The target is a DUF3168 domain-containing protein from Pseudomonadota: MTAIGWELQQAVIEALQGDSEIMAIANGIYDFVPETAAMPYVRAAVVSSRPWSAKTFDGREDVVRLDIWSESLSRQTVLTLMDLARTRLTSAALSMTGATVVLVNFEFGEIIAEPDGEALHGVMRFRVLAQ

The starting design is a 64-residue minibinder: GRISIRIYDNKIEFEDKNGEVWTIEEDGDSISKESILEFLEKIAKQNPDMKDDAEEMLKLLLSQ

The predicted pose of the binder on its target:
């Protein structure tokens, strides 16, 4: 992972942690989920990073993935956290020292019901242009 | 199998335990929680093969 990719990953975690509505619901926002993590929680990672250039732009495109885990007893929590996280990350909340975030595009969200019905797993993917 | 719903800016896809997919495309700028729930209700009413799986996802997403 590049230094910009690492900084972006930390900026995403800090932006989510800084949202009082998210933190009223989530028990933690993590890059590495501890074994003792209590649901609901969010894992955030930069999962790819590549150079991106055009005639008017020279920088990087990073892909950010969120994994949201919620117990079945907290049934609307996954939808609410996904909506809050999308709003937070697309509203210019990301700040880095080593680069400027130019654009954050929400690509998709997905909700997966685990076979035993004990948890819902939300996945979100964003594309971030930085220079 | 697993059941899942995938949400884009302009469409929603539901996949049942058998891997069958039902898609609805929206003209709006964003997909809301209410739109997701309405979509699952529509599947449960209109698609007998997916009804049980759509109702299961609804139950998991709604408060009891």
């Amino acid at each position: 992972m590049t230094a910009i990719g690492w900084e972006l990953q930390q900026a995403v975690i800090e932006a989510l942690q800084g949202d009082s509505e998210i933190m009223a619901i989530a028990n933690g926002i993590y890059d590495f989920v501890p074994e003792t993590a209590a649901m609901p929680y969010v894992r955030a990672a930069v999962v790819s990073s590549r150079p991106w250039s055009a005639k008017t732009f020279d920088g990087r495109e990073d892909v950010v993935r969120l994994d949201i885990w919620s117990e079945s007893l907290s049934r609307q929590t996954v939808l609410t956290l996904m909506d809050l996280a999308r709003t937070r990350l697309t509203s210019a909340a990301l700040s880095m020292t080593g680069a400027t975030v130019v654009l954050v595009n929400f690509e998709f969200g997905e909700i997966i019901a685990e076979p035993d019905g004990e948890a819902l797993h939300g996945v979100m993917r964003f594309r971030v242009l930085a220079q | 199998g697993r059941i899942s719903i995938r949400i884009y800016d302009n469409k929603i896809e539901f996949e049942d335990k058998n891997g069958e997919v039902w898609t609805i495309e929206e003209d709006g700028d964003s997909i809301s929680k209410e739109s997701i729930l309405e979509f699952l209700e529509k599947i449960a009413k209109q698609n007998p093969d997916m009804k049980d799986d759509a109702e299961e996802m609804l139950k998991l997403l709604l408060s009891q």

The site combines a target strand around Phe106 to Ala113 with a helical face bearing Leu79, Asp83 and Arg86, plus nearby loops. The binder's first strand pairs with that target strand through backbone hydrogen bonds. All structures and mutation effects here are computed predictions, not measurements. Each mutant is built on and compared with the current lead, initially the starting design. Residues belong to the binder unless marked as the target's.

Problem: Is Arg6Asp+Ile7Met+Leu61Arg harmful or helpful to the complex?

Solution: Predicted to be very harmful, leaving no reliable binding mode. In the current lead, Arg6 forms a salt bridge with target Glu110, which aspartate would probably repel. Ile7 and Leu61 both rest against target Ile111, a poor neighbour for arginine's charge. Any of the three mutations could be responsible.

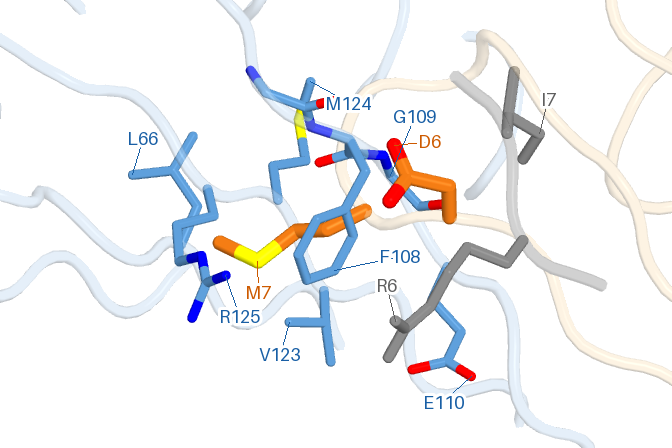
Ile7Met and Arg6Asp overlaid on the earlier pose near target Phe108 to Glu110, with old side chains gray, new ones orange and target residues blue. Dashes in these pictures mark polar contacts in a single prediction; a bond that most other predictions lack is treated as absent in the text.

Problem: Asp9Pro: good idea or bad idea for binding?

Solution: Good idea; predicted affinity rises, and this mutant becomes the current lead. The loop residue trades a salt bridge with target Arg86 for contact with target Phe106. Proline may suit that aromatic surface or stiffen the loop.

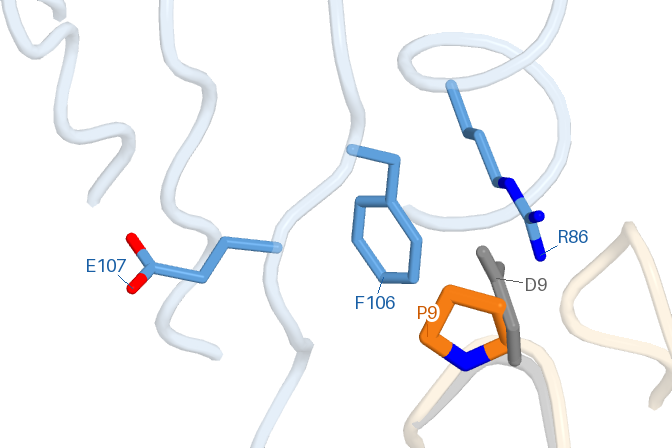
Asp9Pro beside target Arg86 and Phe106.

Problem: Would Arg2Leu+Lys33Glu make the binder better?

Solution: Probably not; it looks far worse, with no dependable modelled complex. Arg2 lies against target Ile112, and Lys33, in the first helix, against target Leu79. Both mutations remove positive charge near acidic target residues, a possible but unproven cause.

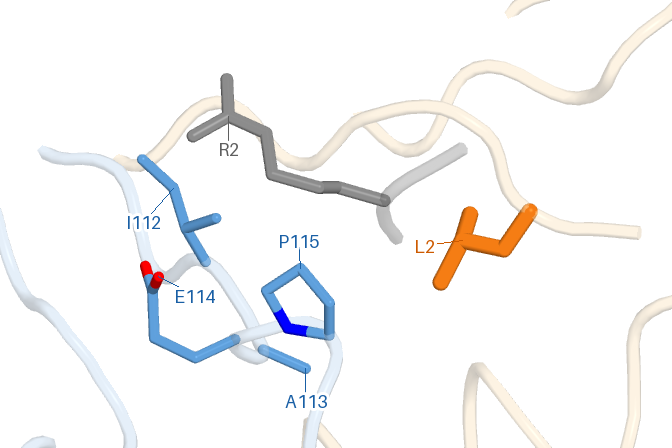
Arg2Leu overlaid on the earlier pose near target Ile112 and Glu114.

Problem: Does Lys33Pro harm or help the complex?

Solution: Neither; it is predicted to be roughly neutral and is not kept. Proline retains the contact with target Leu79 and adds target Asp83. Leu62 gains target Gln76, while Pro9 loses target Phe106 and Gln64 loses target Leu120, so the changes may cancel.

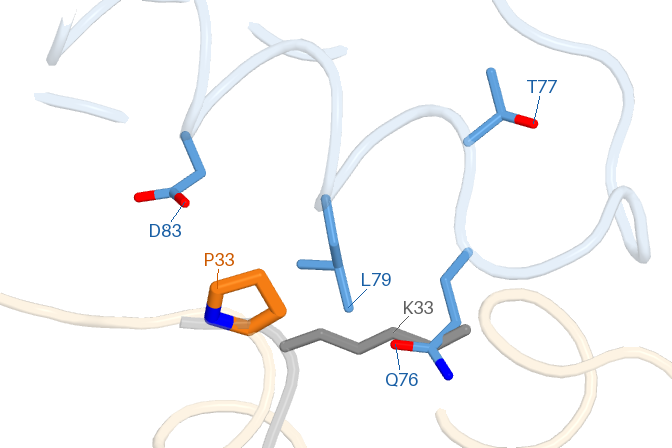
Lys33Pro beside target Leu79 and Asp83.

Problem: Is Lys33Leu a good or bad idea for binding?

Solution: Bad idea; predicted binding drops sharply. Leucine still touches target Leu79 and also reaches target Gln76. Pro9 and Gln64 lose the same contacts as with proline here, so the contacts do not readily explain the drop.

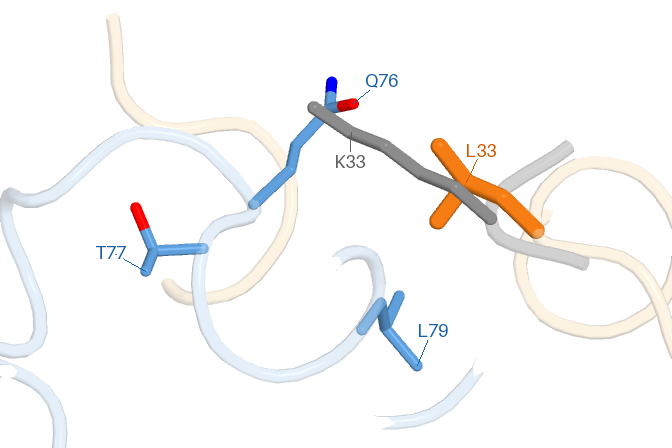
Lys33Leu beside target Gln76 and Leu79.

Problem: Would Ile5Val+Lys33Ile improve the binder?

Solution: Probably not; it looks much worse, and no convincing complex emerges. Ile5 hydrogen-bonds to target Ile111 through its backbone, which valine could also do. Given the leucine result, a branched side chain facing target Leu79 at position 33 is suspect, though not isolated.

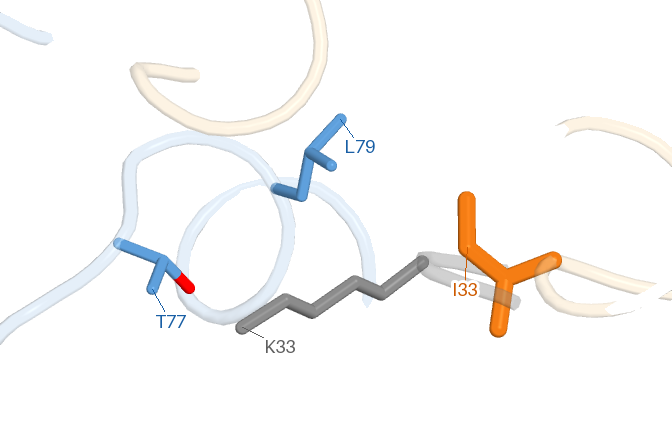
Lys33Ile overlaid on the earlier pose near target Thr77 and Leu79.

Problem: Is Met57Ser harmful or helpful to the complex?

Solution: Strongly harmful in the prediction, which finds no trustworthy placement. Met57, in the second helix, only grazes target Ile111 and Ala113. Such light contact hardly explains the loss; small, polar serine may instead undermine the binder's own packing.

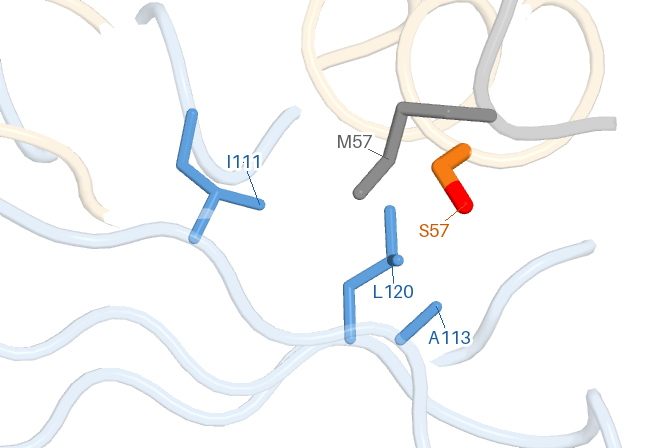
Met57Ser overlaid on the earlier pose near target Ile111, Ala113 and Leu120.

Problem: Ile5Val+Ile7Thr: good or bad for binding?

Solution: Bad; predicted binding falls steeply, and the pose becomes uncertain. In the current lead, these strand residues form backbone hydrogen bonds with target Ile111 and Gly109, respectively. Ile7 also leans on target Ile111, where threonine's hydroxyl may fit poorly, but valine's share is unknown.

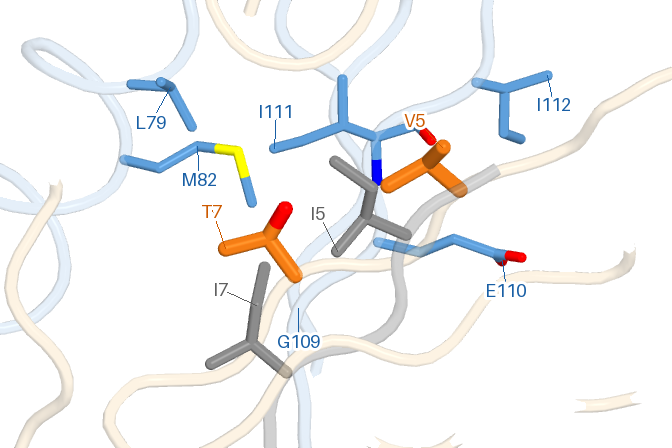
Ile7Thr and Ile5Val overlaid on the earlier pose near target Gly109 and Ile111.

Problem: Would Ile31Asp+Leu60Ile make the binder better?

Solution: Probably not; the prediction is worse. Loop residue 31 swaps packing against target Asp83 and Phe106 for a salt bridge with target Arg86, and Pro9 also loses target Phe106. Position 60 keeps touching target Leu120. The charge pair may not repay the lost nonpolar cover.

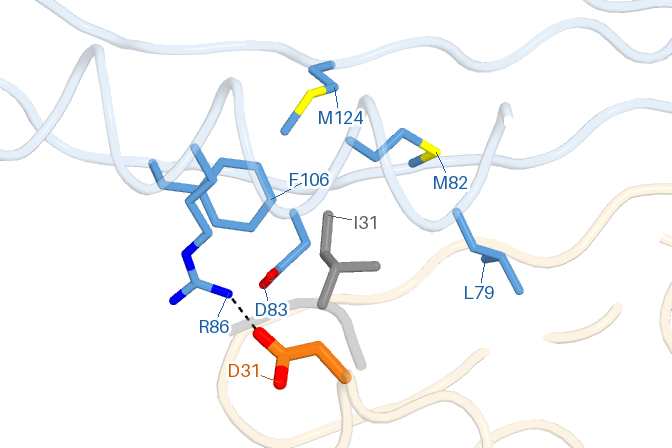
Ile31Asp beside target Asp83, Arg86 and Phe106.

Problem: Does Lys33Pro+Ser63Gly harm or help the complex?

Solution: It is predicted to help, and becomes the current lead. Pro33 repeats its earlier gains and losses. Gly63 gives up serine's hydrogen bond to the backbone of target Ser72, while Leu60 gains a backbone hydrogen bond with target Leu73. Since proline alone is neutral, glycine probably contributes, perhaps by letting the tail settle differently.

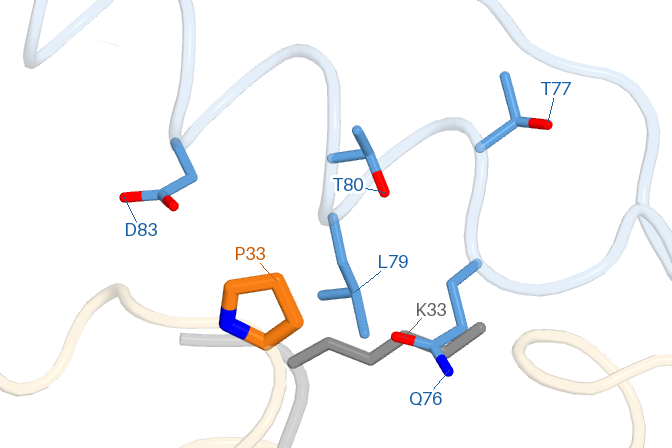
Lys33Pro beside target Gln76, Leu79 and Asp83.

Problem: Asn18Lys+Ile31Leu+Leu62Gln: good idea or bad idea?

Solution: Good idea; expected affinity rises, making this the current lead. Position 18 has no lasting target contact either way. Leu31, like isoleucine, covers target Met82, Arg86 and Phe106. Gln62 only brushes target Gln76, which Leu62 packed against and Leu37 now reaches, while Met57 loses target Ala113. No single mutation can be credited.

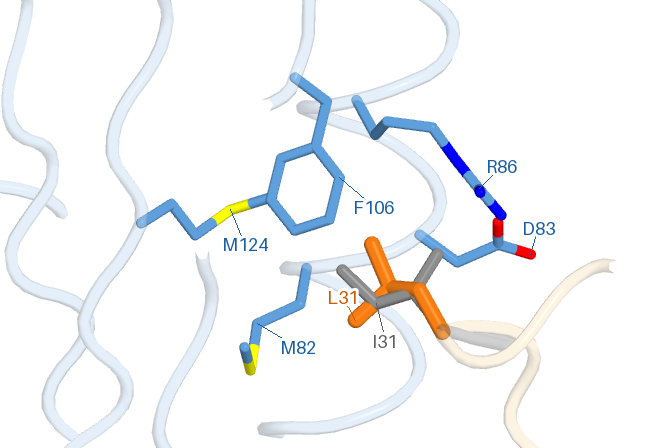
Ile31Leu beside target Met82, Arg86 and Phe106.

Problem: Would Ile5Trp improve the binder?

Solution: Probably not; it looks far worse, with no credible modelled pose. Tryptophan's large ring plausibly crowds the paired strands, disrupting the backbone hydrogen bond between position 5 and target Ile111.

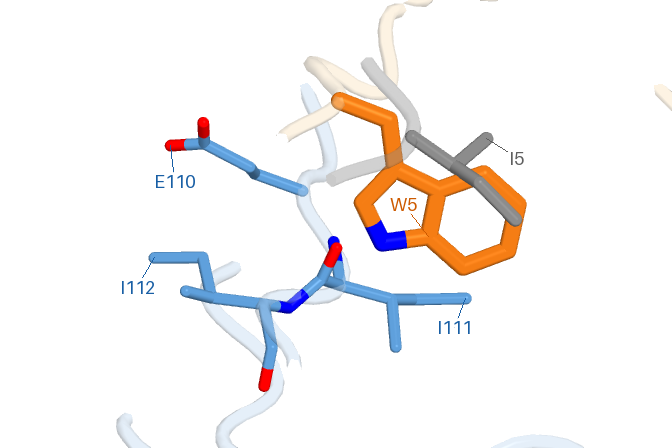
Ile5Trp overlaid on the earlier pose near target Glu110 to Ile112.

Problem: Is Ser4Lys+Thr23Pro+Lys59Arg harmful or helpful?

Solution: Neither; the predicted effect is roughly neutral, so the current lead stays. Position 4 still touches target Ile112, position 59 still touches target Leu73, and position 23, in the third strand, makes no persistent target contact. Met57 regains target Ala113, without evident benefit.

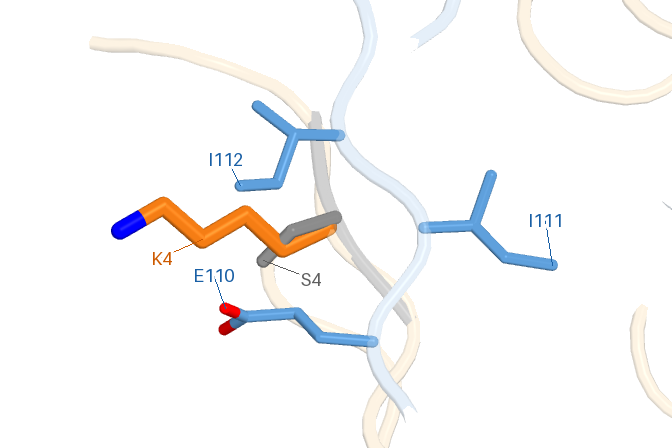
Ser4Lys beside target Glu110 and Ile112.

Problem: Met57Phe+Leu60Lys+Gly63Ser: good or bad for binding?

Solution: Bad; modelled binding drops greatly. Phe57 keeps target Ile111 but exchanges target Leu120 for Ala113. Lys60 loses leucine's snug contact with target Ser72 and Gly117 and its backbone bond to target Leu73; Ser63, like glycine, only skims that loop. Leu61's backbone bond to target Gln76 goes too, as do contacts from Leu37 and Lys59. Together, the mutations appear to unseat the second helix.

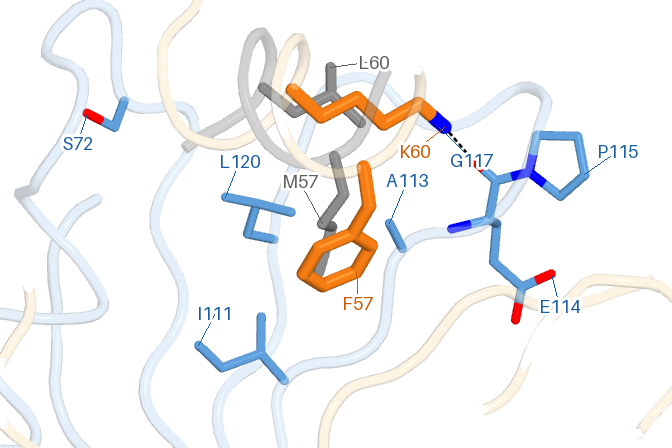
Leu60Lys and Met57Phe among target Ser72, Ile111, Gly117 and Leu120.

Problem: Would Leu31Asn+Leu37Arg+Lys59Leu make the binder better?

Solution: Probably not; it is predicted to be much worse. Asn31 loses target Met82 and only grazes target Arg86 and Phe106. Arg37 abandons target Gln76 and Leu79, Leu59 scarcely reaches target Leu73, and Leu61 loses its backbone bond to target Gln76. Replacing two interface leucines with polar residues is a likely cause.

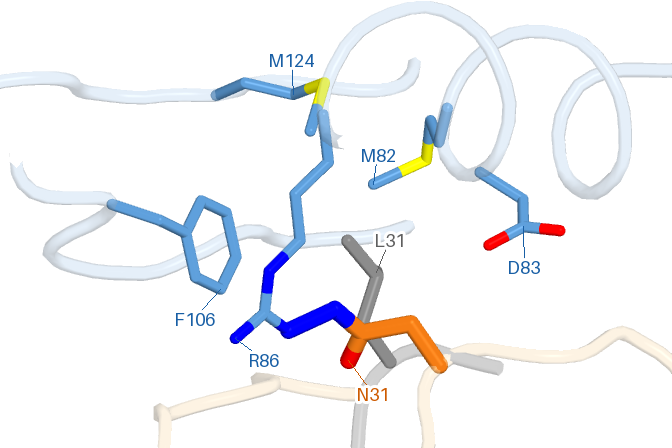
Leu31Asn beside target Met82, Arg86 and Phe106.

Problem: Does Ser4Lys+Ile5Val harm or help the complex?

Solution: Neither; it is computed to be about neutral and is not adopted. Lys4 keeps the contact with target Ile112, and Val5 keeps the backbone bond to target Ile111. Valine's tolerance here suggests that Lys33Ile and Ile7Thr drive the earlier losses, although the background differs.

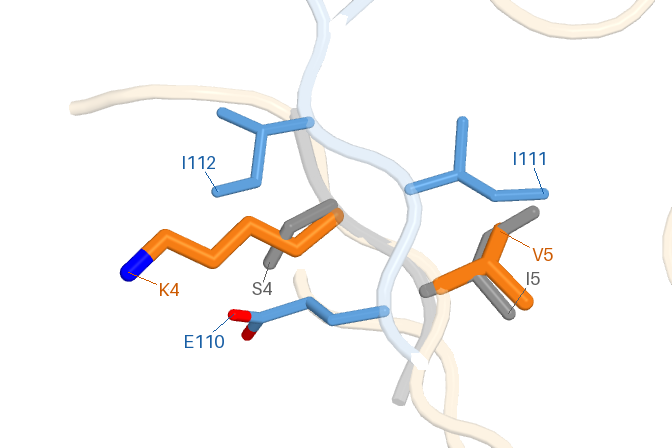
Ile5Val and Ser4Lys beside target Glu110 to Ile112.

The best design, predicted to be far better than the start, carries Asp9Pro+Asn18Lys+Ile31Leu+Lys33Pro+Leu62Gln+Ser63Gly: GRISIRIYPNKIEFEDKKGEVWTIEEDGDSLSPESILEFLEKIAKQNPDMKDDAEEMLKLLQGQ

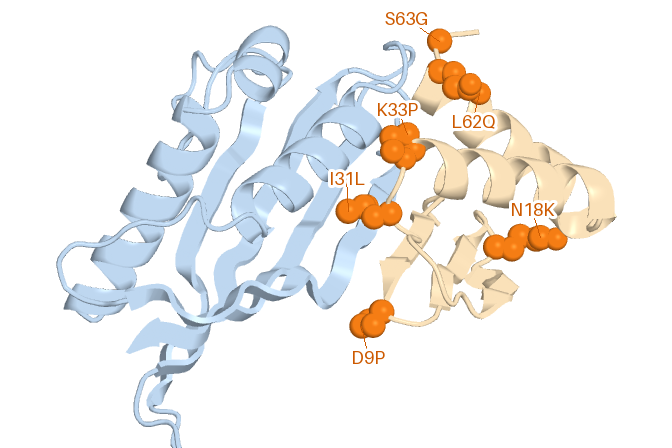
The final complex, with the target pale blue, the binder pale orange and side chains that differ from the start as orange spheres.

Against this target, the predictions favor a strand whose positions 3, 5 and 7 pair with target Ala113, Ile111 and Gly109. They favor isoleucine or valine at 5, isoleucine at 7, and arginines at 2 and 6 facing target Glu114 and Glu110. Leu31 covers target Met82 and Phe106, while Pro33, Leu37 and Leu61 gather around target Leu79. Met57 sits against target Ile111 and Leu120, and the backbones of Leu60 and Leu61 bond to target Leu73 and Gln76. Proline at 9 is favored, as is glycine at 63 alongside Pro33.

The predictions disfavor tryptophan at 5, leucine at 33 and serine at 57, each tested alone. Less certainly, because those mutations come in combinations, they disfavor an acid at 6 and polar or charged side chains at 7, 31, 37, 60 and 61.